# Tuning a minibinder against a cyclic nucleotide-binding protein

The starting design is a 63-residue minibinder with three helices, set against a mostly helical surface of a cyclic nucleotide-binding domain-containing protein from Gammaproteobacteria.

Target sequence: MAGLGRLYQDGEIIFRQGETGNCMYVVQDGTVEAIAESNGEEVVLRTLGKNDFFGEMALFEKDVRTATIRAVGPARVLTIDRRNFLRGVVEDPSLAMRMVKTMSHRIRDLTGRLARYENTASLGET

Starting design: SLDNLSPEELVEEIAKGLRYVVFLLQAAGATEDEIRAIIREIAKPYKRLREIAEEVLSYFFDN

Predicted structure:
Amino acid sequence: MAGLGRLYQDGEIIFRQGETGNCMYVVQDGTVEAIAESNGEEVVLRTLGKNDFFGEMALFEKDVRTATIRAVGPARVLTIDRRNFLRGVVEDPSLAMRMVKTMSHRIRDLTGRLARYENTASLGET
Amino acid sequence: SLDNLSPEELVEEIAKGLRYVVFLLQAAGATEDEIRAIIREIAKPYKRLREIAEEVLSYFFDN
Repeated sequence: MAGLGRLYQDGEIIFRQGETGNCMYVVQDGTVEAIAESNGEEVVLRTLGKNDFFGEMALFEKDVRTATIRAVGPARVLTIDRRNFLRGVVEDPSLAMRMVKTMSHRIRDLTGRLARYENTASLGET
Repeated sequence: SLDNLSPEELVEEIAKGLRYVVFLLQAAGATEDEIRAIIREIAKPYKRLREIAEEVLSYFFDN
């Protein structure tokens, strides 16, 4: 059974762009937003809600955070380090399978972008 | 943050993503045969992706 995450208040930072991470996170309740800071400006990249996850690449390899994550209103966010992830997946693989689904969509998106560079006639046609 | 990647950088990001999927499936207890099937299904729509997927599978399963 997944543990109970920490409660974050409106505007509270889960982690900042540029930090090195070693864990992932799951939104259990409420909303967080991913923010990129460039040239003194903030851009909201995405909004994440219940059952969404972020920071997951840190489970796999050393990862420098490419965005700041900030709570929008009260949010409950579970922190999962690699050890706890591996143990939890043995008992219930559902999170890992959701992560596979999310990653496969990202892989196909990247491949579509690659195909446009390499002339889609040779890559995407039957 | 991936909008300006070169083709070479895109290939590496695709390969990295596929390796991550293998990692997740191994952690979930999937067998080699199950992992190959899932990776092939992800790669099915694109010839280039199938080529990258074969390299990734070889890295993990062919010595």

Binder helix 1 supplies most of the interface. Its L10, V11, I14, L18, V21 and L25 follow the target from L114 back to M97, while its Y20, F23 and L24 cover the area around target F60 and F85. Farther along, the backbones of binder E41 and I42 hydrogen-bond to target R108, and binder R48 pairs with target E118.

All structures and binding outcomes here come from a predictive model, not from measurement. Each mutant is built on, and compared with, the best design so far, called the reference.

## 1. F23D

Versus the reference, the F23D mutant is predicted to bind equally well. In helix 1, phenylalanine touches target F60, R82, F85 and L86, whereas aspartate keeps only F60. The ring seems dispensable, but the change is not adopted.

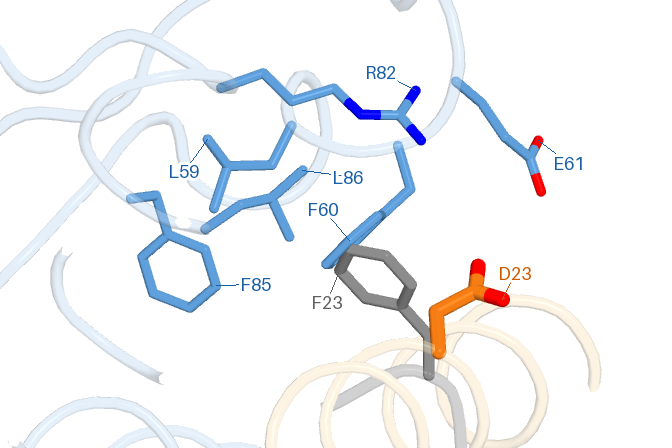
F23D, with the old side chain gray, the new one orange, and target residues including F60, R82, F85 and L86 blue. These views use one predicted model apiece and draw its polar contacts as dashes; only those that persist from model to model count as bonds in the text.

## 2. R19Q and R48L

This mutant's computed affinity is lower than the reference's. Position 19 in helix 1 stays against target F60, while position 48 in helix 3 trades its salt bridge to target E118 and contact with L123 for packing against L114. Neither change can be blamed alone, and both are dropped.

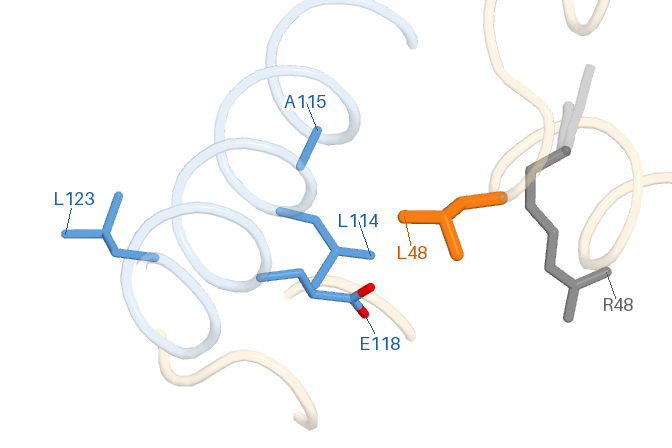
R48L beside target L114, E118 and L123.

## 3. P7M

P7M on the binder leaves predicted binding flat. Proline, early in helix 1, rests on target Y117, and methionine also reaches L114 and E118. The wider contact brings no evident benefit, so proline stays.

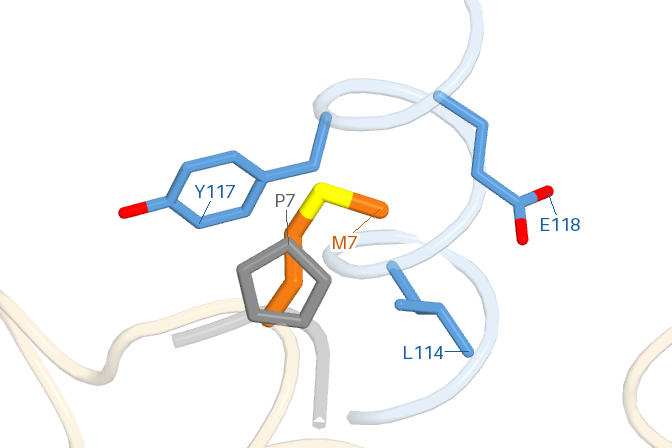
P7M with target L114, Y117 and E118.

## 4. A27K

In the A27K mutant, modelled recognition of the target is poorer than in the reference. This helix 1 alanine grazes target F85, L86 and V89, while lysine lies against L86. A long, charged side chain probably suits this nonpolar patch badly, and alanine remains.

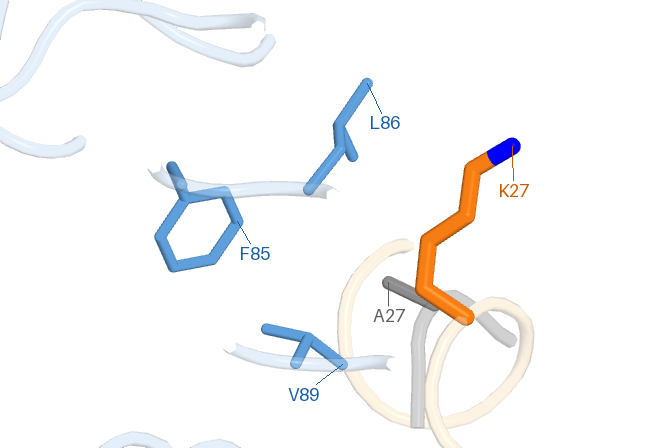
A27K near target F85, L86 and V89.

## 5. L5K

The L5K mutant is expected to be as good a binder as the reference. The loop leucine only brushes target R113 and Y117, so there is presumably little packing to lose. The lysine mutant makes a backbone hydrogen bond with target Y117 but is not kept.

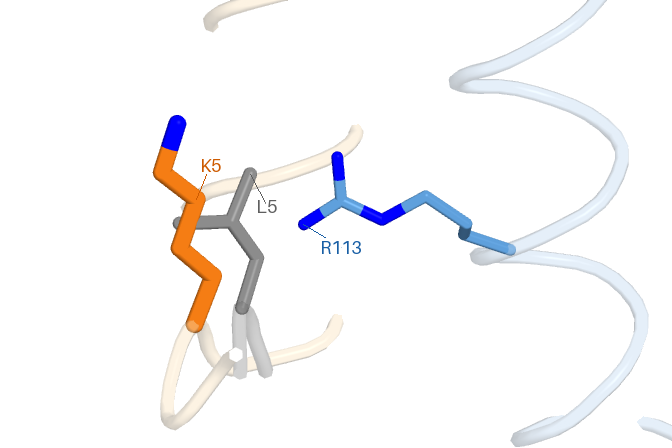
L5K beside target R113.

## 6. L2P and F23Q

With L2P and F23Q, predicted affinity is higher than the reference's. Loop position 2 loses its backbone hydrogen bond with target R113, and glutamine 23 retains only target F60. Elsewhere, binder E13 gains a salt bridge to target R106. The contacts do not reveal which change helps, and both enter the new reference.

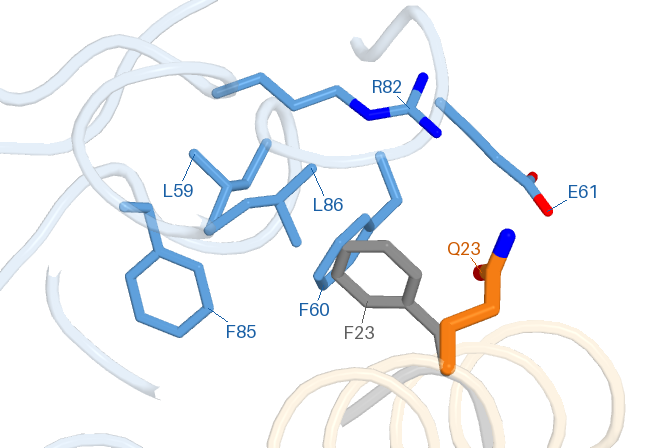
F23Q with target F60, R82, F85 and L86.

## 7. A28N

A28N takes computed binding down from the reference. Alanine in helix 1 scarcely reaches target V89 and P93, while asparagine settles against V89. The larger side chain may crowd this spot, and it is discarded.

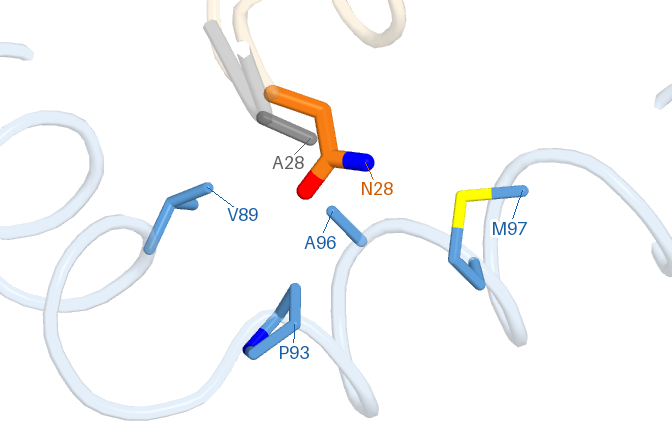
A28N near target V89, P93, A96 and M97.

## 8. Y20F

In the Y20F mutant, predicted recognition improves over the reference. The helix 1 ring still meets target E56, F60 and M103, and exchanges M57 for M99. Removing the hydroxyl plausibly suits this largely nonpolar pocket. Y20F is carried forward.

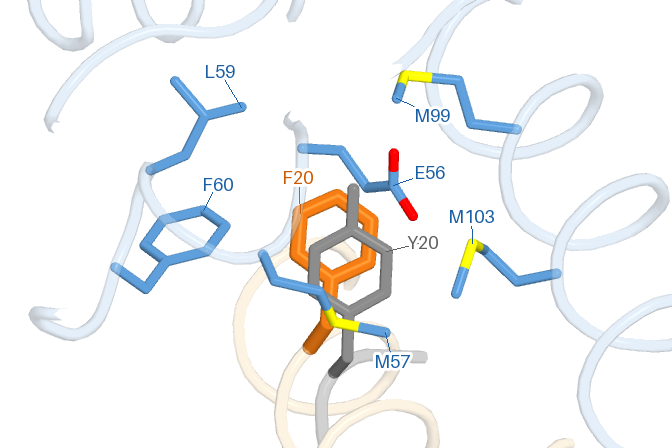
Y20F among target E56, M57, F60, M99 and M103.

## 9. L18K and V21Q

Versus the reference, this mutant is predicted to be a far weaker binder. In helix 1, L18 covers target I107, and binder V21 covers target V100 and M103. After the changes, the binder cannot be placed reliably. Polar groups on this hydrophobic face are the likely cause, though their separate effects are unknown. Neither is kept.

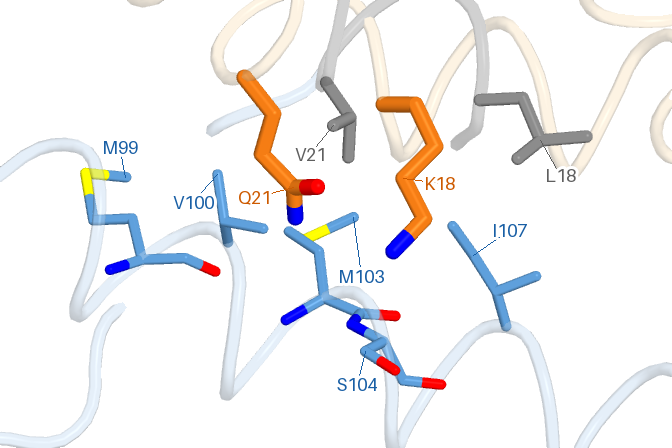
L18K and V21Q laid onto the earlier design's pose, near target V100, M103 and I107.

## 10. P2T and D3N

Modelled affinity with P2T and D3N matches the reference's. Neither residue at loop position 2 holds a steady contact. Asparagine 3 gives up aspartate's salt bridge to target R113 and only skims target V43, suggesting that the bridge matters little. The reference stands.

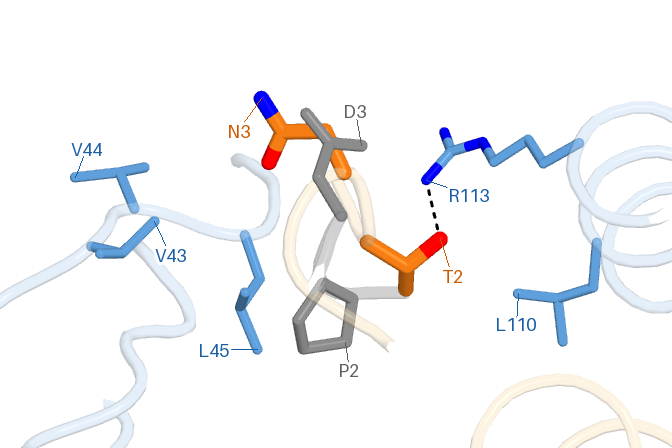
P2T and D3N near target V43, L45 and R113.

## 11. Y46F and R48Q

Y46F and R48Q together leave expected binding level with the reference. The loop ring at 46 keeps target T111 and G112 and adds R108. Glutamine 48 leans on target L114 instead of pairing with E118, so that salt bridge also seems nonessential. Neither change is adopted.

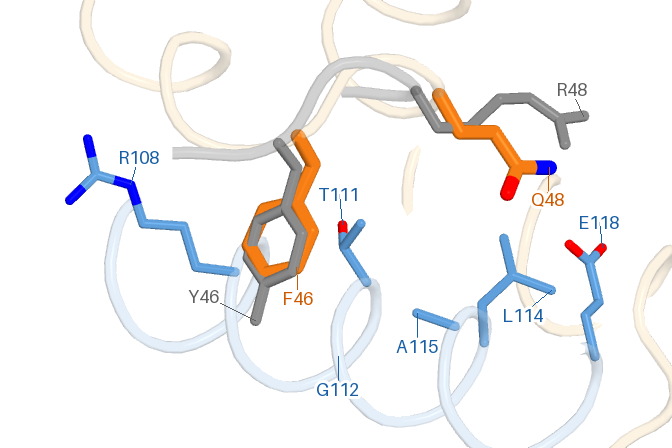
Y46F and R48Q with target R108, T111, L114 and E118.

## 12. P7Y

In the P7Y mutant, computed recognition equals the reference's. Contact shifts from target Y117 to L114 and E118, with a hydrogen bond to the latter, while binder R48 loses its bridge to that glutamate. Gain and loss may cancel, and proline stays.

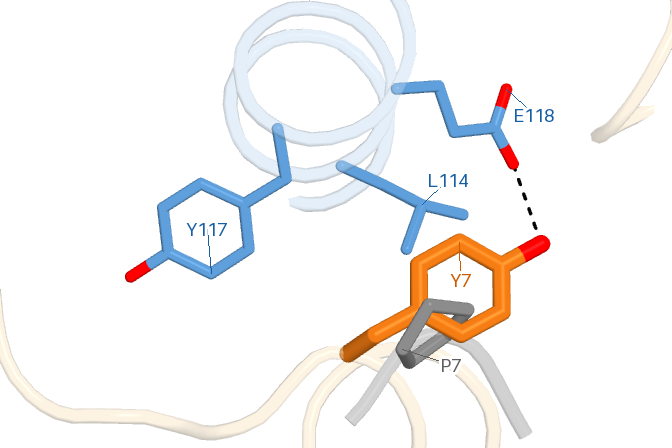
P7Y beside target L114, Y117 and E118.

## 13. A28L

Against the reference, the A28L mutant is predicted to be the weaker binder. Leucine presses on target V89, P93 and A96, where alanine makes only glancing contact, but binder V21 loses target V100. Since asparagine also fares worse here, size is a likelier problem than polarity. Alanine is retained.

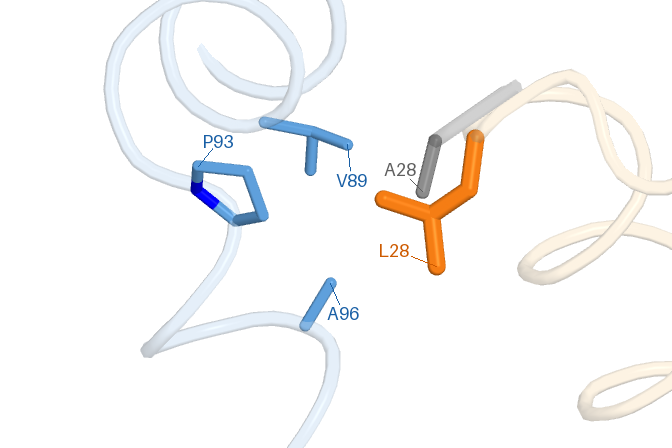
A28L with target V89, P93 and A96.

## 14. Y46V

The Y46V mutant's expected affinity is the same as the reference's. Valine keeps target T111 and loses G112, so this loop position apparently needs no aromatic ring. The reference is unchanged.

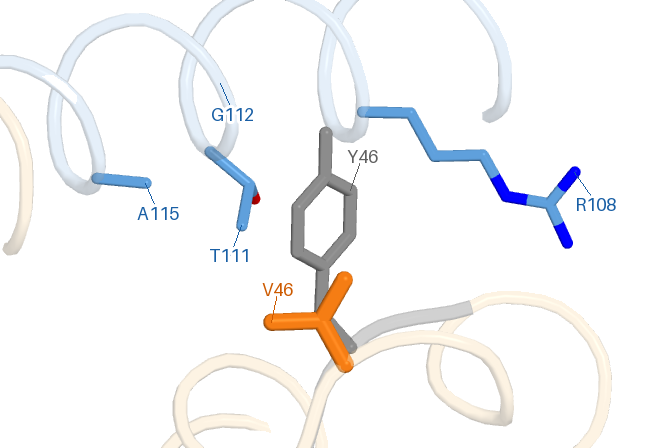
Y46V near target R108, T111 and G112.

## 15. P2A and Y46F

P2A with Y46F holds modelled binding at the reference level. Position 2 still lacks a stable partner, and phenylalanine 46 again adds target R108 to T111 and G112. Both sites appear tolerant, and neither change is taken up.

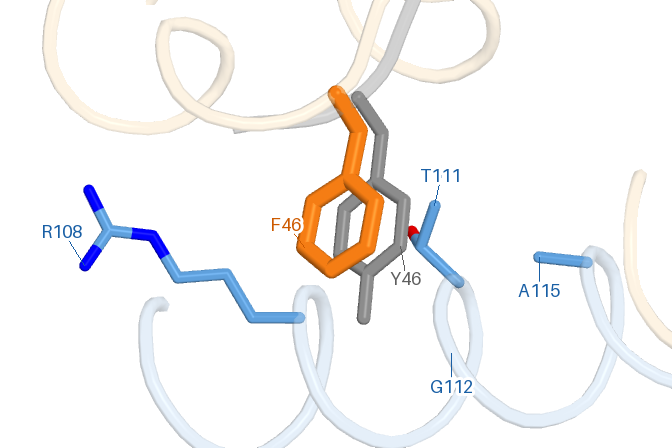
Y46F beside target R108, T111 and G112.

## 16. G17D and F20P

In this mutant, predicted recognition is far poorer than in the reference. Binder G17 lightly touches target M57, M103 and I107, and binder F20 fills the neighbouring pocket, but the mutant has no trustworthy bound arrangement. Proline removes the ring and may distort helix 1, while aspartate brings charge to a nonpolar surface. Either could be responsible, and both are dropped.

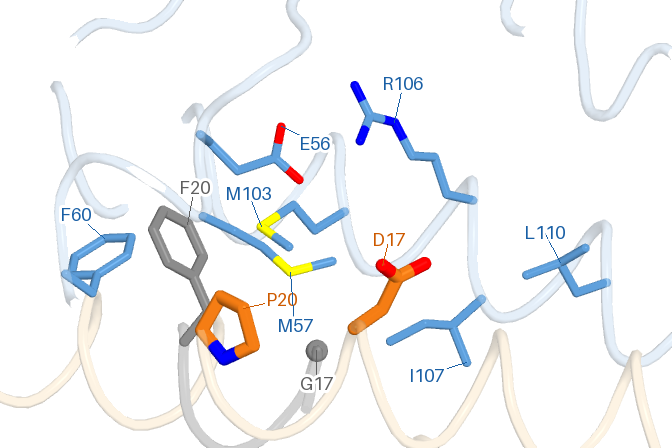
G17D and F20P with target M57, F60, M103 and I107.

## 17. G17R

Versus the reference, the G17R mutant is predicted to be the stronger binder. Where glycine hardly reaches the target, arginine lies against its M57, M103, I107 and L110, and binder I42 also gains target I107. Arginine's long aliphatic stem probably covers this surface while letting its charge reach solvent. The change is kept.

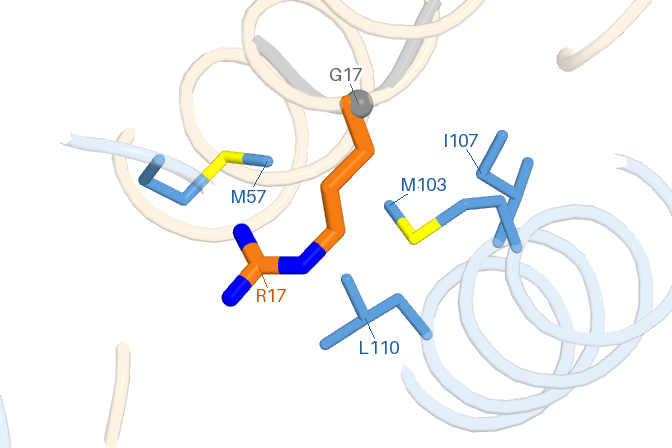
G17R among target M57, M103, I107 and L110.

## What the target wants from a binder

The best design carries L2P, G17R, Y20F and F23Q. It is predicted to bind far better than the start, with a confidently modelled interface.

Final design: SPDNLSPEELVEEIAKRLRFVVQLLQAAGATEDEIRAIIREIAKPYKRLREIAEEVLSYFFDN

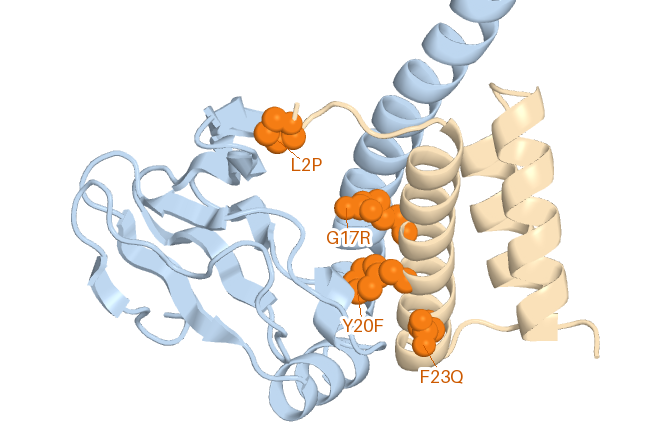
The whole final complex, with the target pale blue, the binder pale orange and the side chains that differ from the start as orange spheres.

The predictions favor a continuous hydrophobic face on binder helix 1. Its L10, V11, I14, L18, V21, L24 and L25 cover the target's helical surface from A96 to Y117, supported by binder I42 and L49. Within that face, they prefer phenylalanine to tyrosine at 20, beside target F60, M99 and M103, and the long arginine to glycine at 17. Position 23 accepts polar residues, while 27 and 28 do best, among the residues tried, as small alanines.

Peripheral binder positions 3, 5, 7 and 46 tolerate change, and extra contacts there bring no predicted gain. The predictions argue against bulk at 27 or 28 and against R19Q with R48L. They weigh most heavily against paired changes in the middle of helix 1: polar residues at 18 and 21, or aspartate at 17 with proline at 20.